# Substitutions in a minibinder against a Planktothrix YcfA family protein

An aspartate on a helix near the C-terminus stood out in the binding site of the target, a YcfA family protein from Planktothrix. It placed a negative charge beside a loop surface rich in proline, leucine and isoleucine. All structures and binding outcomes described here were computed, and none was measured.

Target sequence: MPKKVGELKQMLMLQKAGFILLPKRGKGSHSYWIHPLLPKPVVLSGKDSKDAKNYQEKDIMASIKEPEQLEQGDEQ

Starting binder: SEEEKKRRVEEKVEEVVHGDARLYRELKRLIRSGAPKEEIGRLIRFIERQIRENDRWYREEGEPYLTEKIKDMLERAKQAPLKLIERWRRRNA

The binder used its first and third helices. On helix 1, E14 formed a salt bridge with target R25, H18 and A21 lay along the target loop from L37 to P41, and Y24 and K28 met the aspartate, target D74. On helix 3, M73, R76 and A77 gathered around target P36, while R87 hydrogen-bonded to the backbone of target D74. Each design was made from, and compared with, the best design so far.

1. In mutant V13M/R25L, predicted target binding was enhanced. On helix 1, V13 had made no steady contact, whereas the longer methionine reached target I34. Binder R25 had rested on target P39 and paired with target E66; leucine gave up that salt bridge, kept P39 and added target L70. Both substitutions put nonpolar side chains against nonpolar surface, a plausible source of the gain, although their shares could not be separated. Both were carried forward.

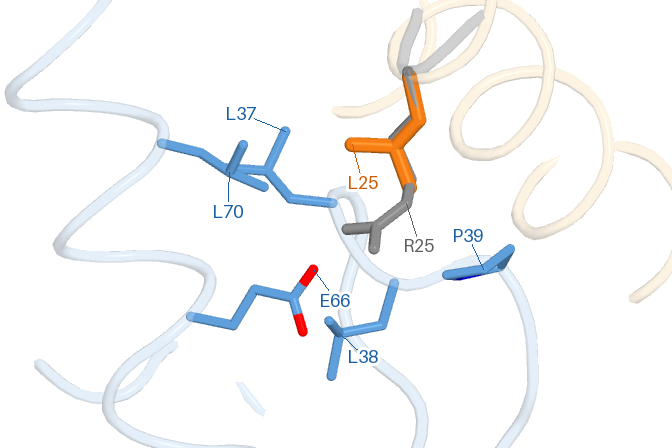
R25L is shown with the old side chain in gray, the new one in orange, and target L37, L38, P39, E66 and L70 in blue. Only one of the repeated predictions is pictured each time, with dashes for its possible hydrogen bonds; the discussion ignores those that don't recur across predictions.

2. The computed binding call for R76E was a large loss. The arginine on helix 3 had lain against target P36, and with glutamate the binder could not be placed reliably. The shorter side chain, the reversed charge or both may have been responsible. R76 was retained.

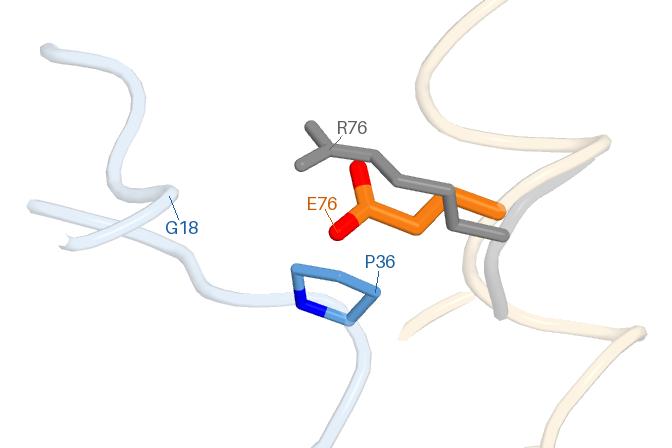
R76E is laid onto the earlier pose, beside target G18 and P36.

3. M73W left predicted affinity about where it was. On helix 3, tryptophan kept the methionine's contacts with target I20, I34 and P36, added H35 and hydrogen-bonded to the backbone of G18. Other contacts appeared along helix 1, but binder M13 lost target I34 and binder R76 lost target P36. The gains and losses apparently offset each other, and methionine stayed.

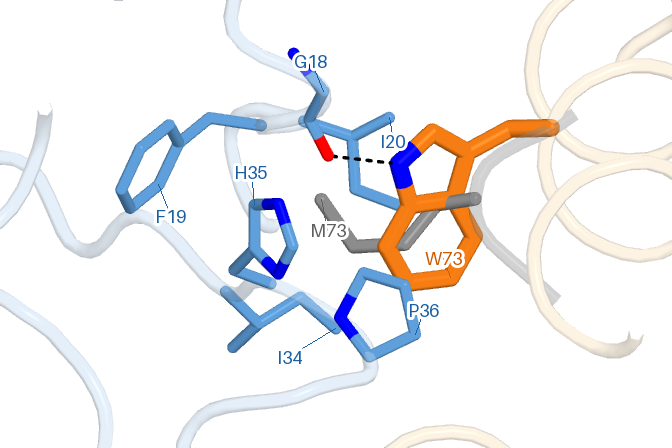
M73W is shown near target G18, I20, I34, H35 and P36, with the old binder laid onto the new pose.

4. Introduced into the binder, K69D/R76H severely compromised modelled affinity. On helix 3, K69 had only grazed target I20, while R76 had leaned on target P36. The variant gave no dependable complex and was set aside. This second loss on replacing R76 suggested a need for arginine, although K69D could also have contributed.

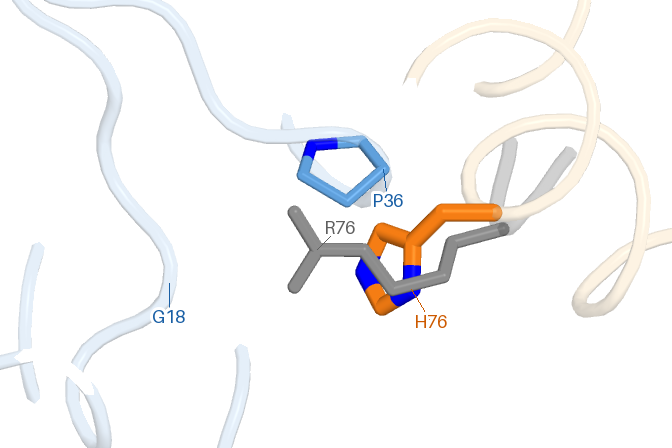
R76H is laid onto the earlier pose, next to target G18 and P36.

5. Binding was computed for R87L, which hurt it greatly. This helix 3 arginine had contacted target D74, and the leucine variant had no well-defined binding position. A leucine side chain offers neither positive charge nor a hydrogen-bond donor, which probably made it a poor partner for this acidic spot. R87 was kept.

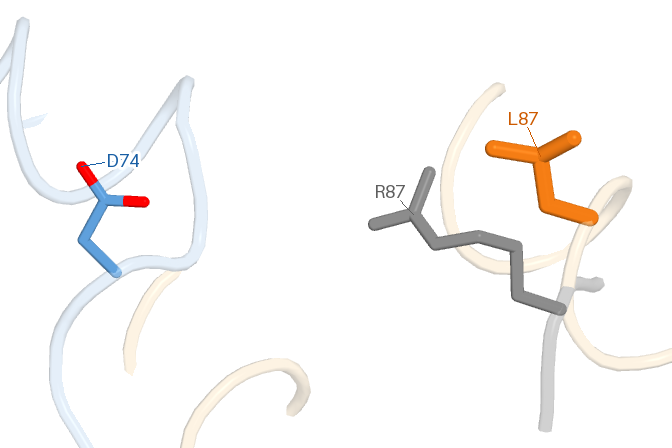
R87L is shown with target D74.

6. Owing to L25T, the complex was predicted to weaken. Leucine on helix 1 had spanned target P39 and L70, whereas threonine held no steady contact. The shorter, more polar side chain seemed unable to bridge these two nonpolar residues, so leucine remained.

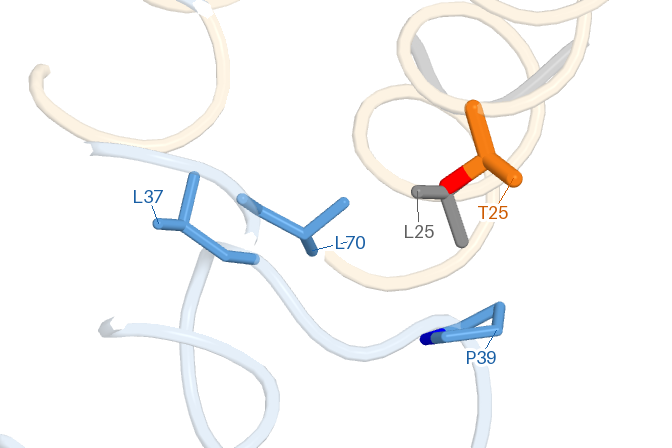
L25T is shown among target L37, P39 and L70.

7. Mutant E10I/K28R showed enhanced binding in the prediction. On helix 1, E10 had lacked a steady partner, and isoleucine settled against the nonpolar ring of target P23. Arginine at position 28 preserved the lysine's packing against target L70 and its salt bridge to D74, and added a hydrogen bond to the L70 backbone. Elsewhere, binder R22 gained packing with target P39, and binder R87 lost its packing with target D74. Either substitution could have supplied the benefit, and both joined the best design so far.

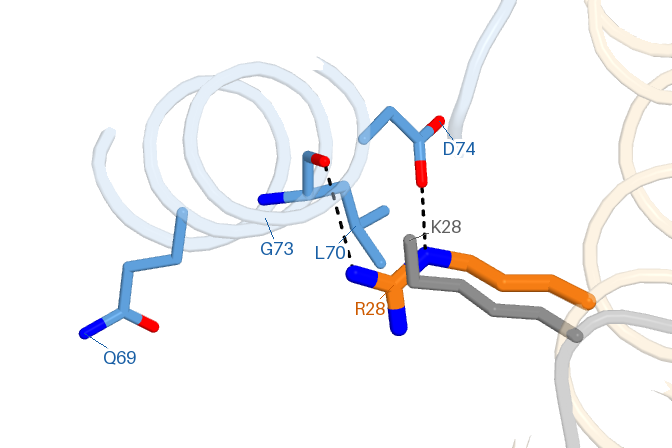
K28R is shown with target Q69, L70, G73 and D74.

8. For Y24R, the predicted result was a loss of binding. The helix 1 tyrosine had covered target L37 and hydrogen-bonded to D74. Arginine made a salt bridge with target D74 and engaged L70, but left L37; binder R28 also lost its packing with target L70, and binder R22 with target P39. The new ion pair apparently did not repay these losses, and Y24 stayed.

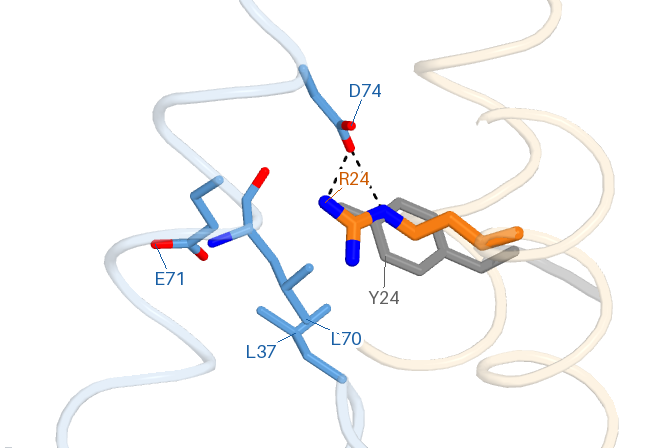
Y24R is shown with target L37, L70, E71 and D74.

9. A77M/R87D sharply weakened expected affinity. On helix 3, methionine touched target P36 as alanine had, but aspartate lost the arginine's hydrogen bond to the backbone of target D74. The binder shifted: its H18 left target K40 and P41, its A21 left target L38, and both met target P36. Repulsion between the two aspartates was a plausible cause, though added bulk at position 77 could not be excluded. Neither substitution was kept.

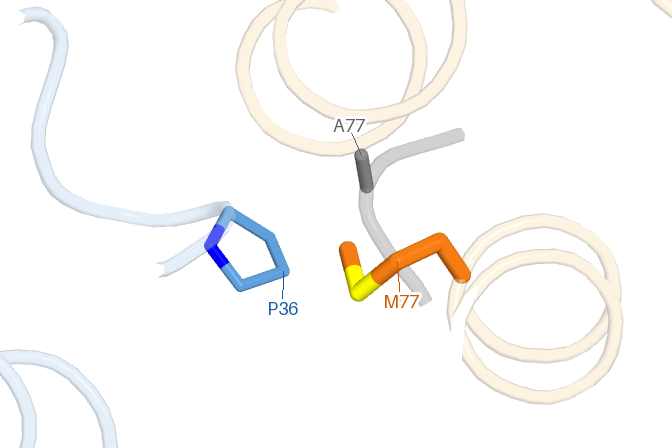
A77M is shown against target P36.

10. With V17Q/R22W introduced, predicted affinity was badly compromised. On helix 1, V17 had lightly brushed target H35 and P36, and R22 had lain against target P39 and hydrogen-bonded to its backbone. No trustworthy arrangement emerged for the variant, which was dropped. A polar group at position 17 or the loss of the arginine might each have been costly.

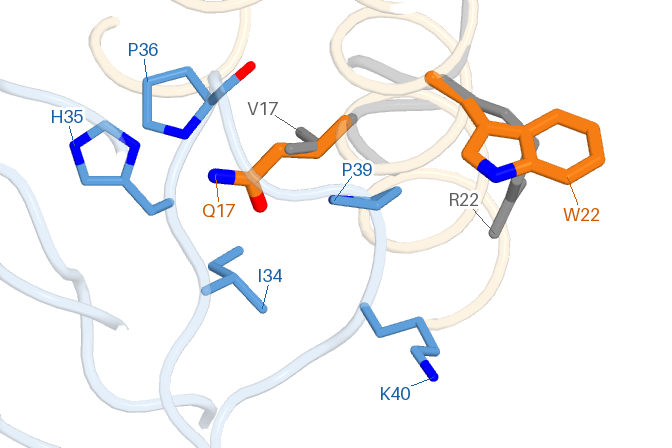
V17Q/R22W is laid onto the earlier pose, near target I34, H35, P36, P39 and K40.

11. When binding was modelled for I70Q, the substitution helped. This helix 3 position lay at the rim of the interface, where isoleucine had skimmed target I20 and glutamine skimmed both I20 and P23. Binder R76 meanwhile gained packing and a backbone hydrogen bond with target G18. The glutamine's own contacts did not explain the improvement, which may have been indirect. I70Q was carried forward.

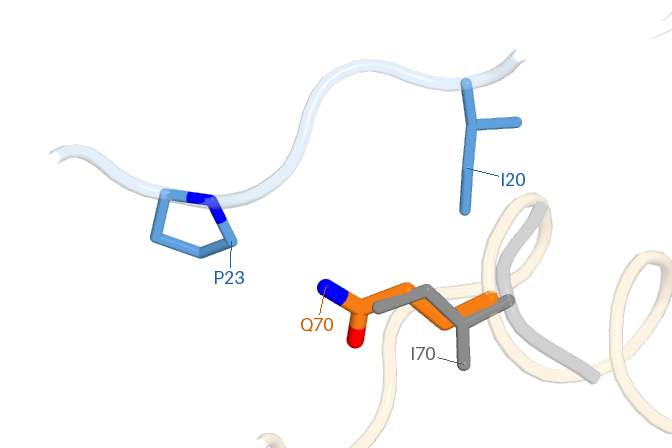
I70Q is shown with target I20 and P23.

12. As a result of R22F/R87K, the modelled complex weakened greatly. R22 on helix 1 had by now only marginal contact with target P39, while R87 on helix 3 had hydrogen-bonded to the backbones of target D74 and Q76. The variant could not be positioned with confidence and was discarded. Lysine preserved the charge but lacked arginine's forked array of donors; its effect could not be separated from that of R22F.

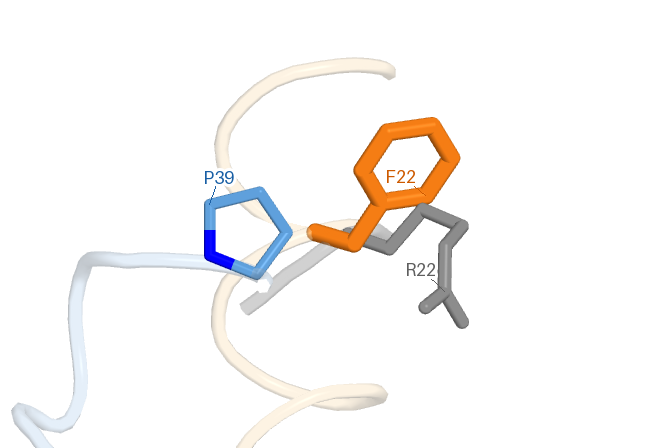
R22F is laid onto the earlier pose, beside target P39.

13. In mutant A21L/R28N, computed target binding was greatly diminished. On helix 1, A21 had nestled against target L37 and L38, and R28 had contacted target L70 and paired with D74. No reliable complex was obtained. Leucine may have crowded the loop, and the short, neutral asparagine could not supply a salt bridge. Both were rejected.

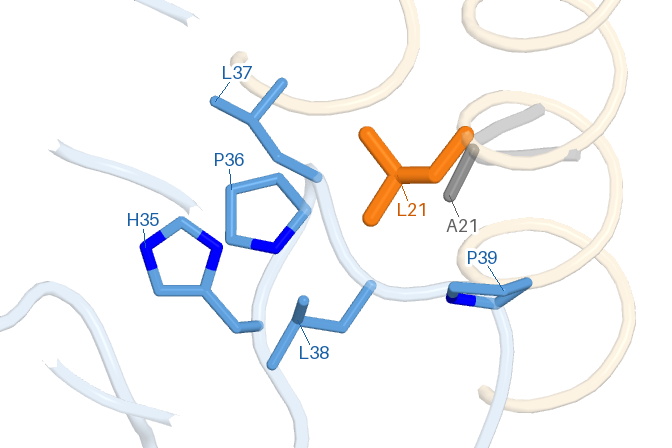
A21L is laid onto the earlier pose, along target H35 to P39.

14. The prediction for A21Y/L84I was a large loss of binding. Binder A21 had fitted against target L37 and L38, whereas L84 on helix 3 had scarcely reached target D74. The variant's placement was uncertain, and it was not kept. Crowding at position 21 again offered an explanation, although the β-branched isoleucine might also have disturbed its helix.

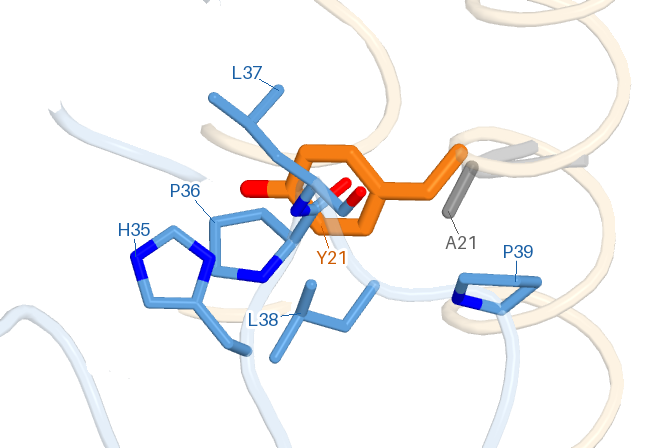
A21Y is laid onto the earlier pose, along target H35 to P39.

15. Y24V/K69L strongly reduced predicted affinity. Valine on helix 1 lost both the tyrosine's packing with target L37 and its hydrogen bond to D74. Leucine on helix 3, like the lysine before it, hardly touched target I20. Binder R87 regained packing with target D74, but the contacts overall pointed to the missing tyrosine as the likelier cause, in agreement with design 8. Neither substitution was retained.

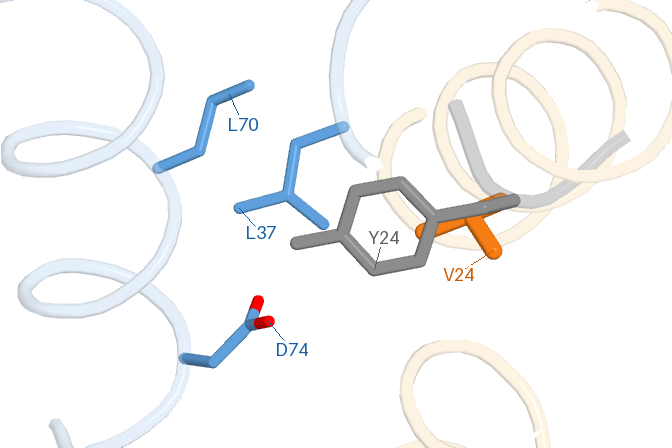
Y24V is shown with target L37, L70 and D74.

16. Placed in the binder, R22D gave a much poorer computed affinity. The helix 1 arginine had only brushed target P39, yet the aspartate variant found no convincing binding position. So slight a contact did not account for the loss. Charge reversal or aspartate's low helix propensity may have mattered, and R22 stayed.

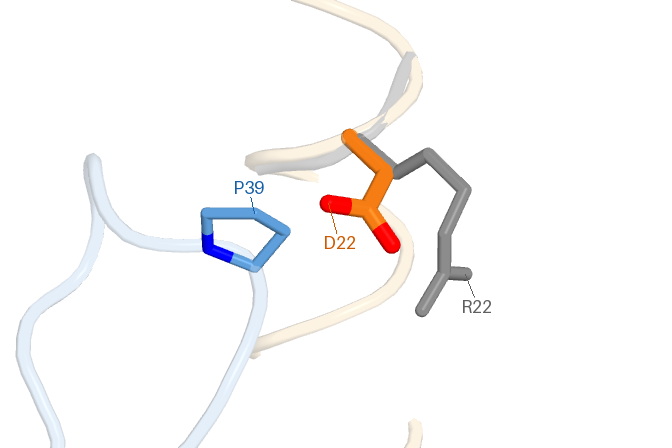
R22D is laid onto the earlier pose, beside target P39.

17. Binding was predicted for M13Y, which hurt it severely. Tyrosine on helix 1 still met target I34, as methionine had, while binder R76 lost its packing with target G18. These small changes left the size of the effect unexplained, though a rigid ring may have fitted less well than a flexible chain. Methionine was kept.

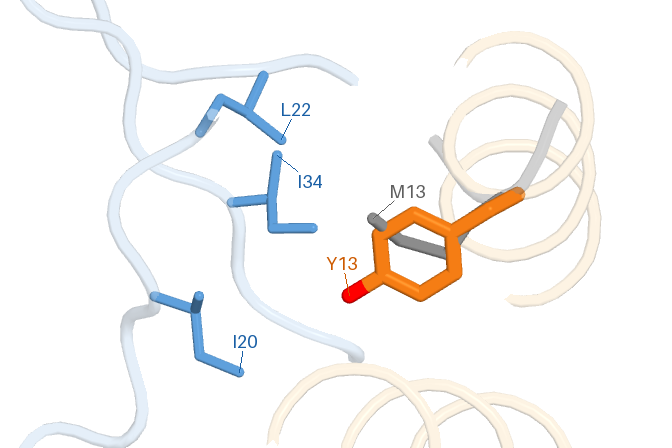
M13Y is shown with target I20, L22 and I34.

18. Owing to A21T/R28H, the complex was expected to be far weaker. On helix 1, A21 had adjoined target L37 and L38, and R28 had engaged target L70 and D74; the variant yielded no credible placement and was dropped. Even threonine may have been too large, or the shorter, mostly neutral histidine may have failed to pair with the aspartate.

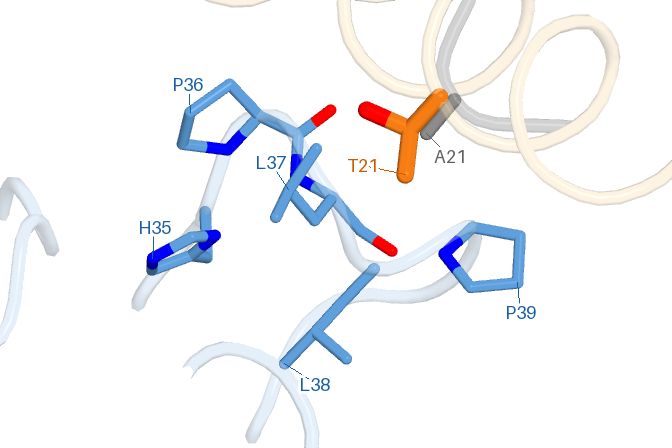
A21T is laid onto the earlier pose, along target H35 to P39.

The best design overall was design 11, which carried E10I/V13M/R25L/K28R/I70Q. It was predicted to bind far better than the starting binder, and its interface was modelled with confidence.

Final binder: SEEEKKRRVIEKMEEVVHGDARLYLELRRLIRSGAPKEEIGRLIRFIERQIRENDRWYREEGEPYLTEKQKDMLERAKQAPLKLIERWRRRNA

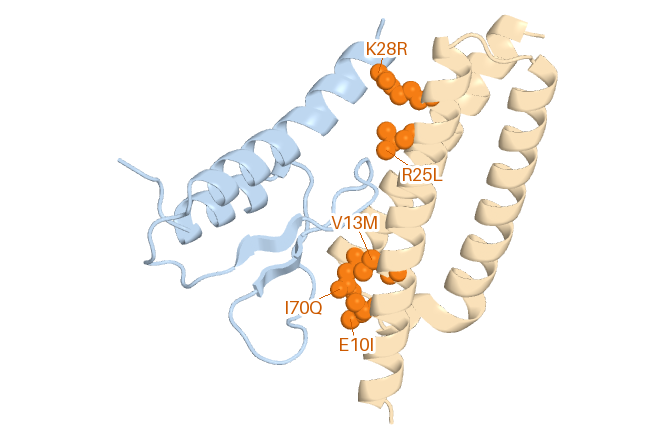
The final complex is shown with the target in pale blue, the binder in pale orange and the side chains that differ from the start as orange spheres.

The predictions favored a binder that covered the target's nonpolar surface with aliphatic side chains: I10 on target P23, M13 on target I34, and L25 across target P39 and L70. Binder position 73 accepted either methionine or tryptophan over target I20 and I34 to P36. Alanine appeared best suited to position 21, against target L37 and L38, although larger residues were only tested alongside other substitutions. Binder E14 and H18 also contributed contacts but were never varied.

Around target D74, the predictions favored hydrogen-bond donors and positive charge: binder Y24 bonded to the aspartate while covering target L37, binder R28 supplied the salt bridge, and binder R87 held the backbone. Arginine was also preferred at binder positions 22 and 76, and glutamine at the rim position 70. The changes to avoid were acidic residues in place of binder R22, R76 or R87, leucine at 87, removal of the tyrosine at 24, a short polar residue at 25, tyrosine at 13 and, probably, added bulk at 21.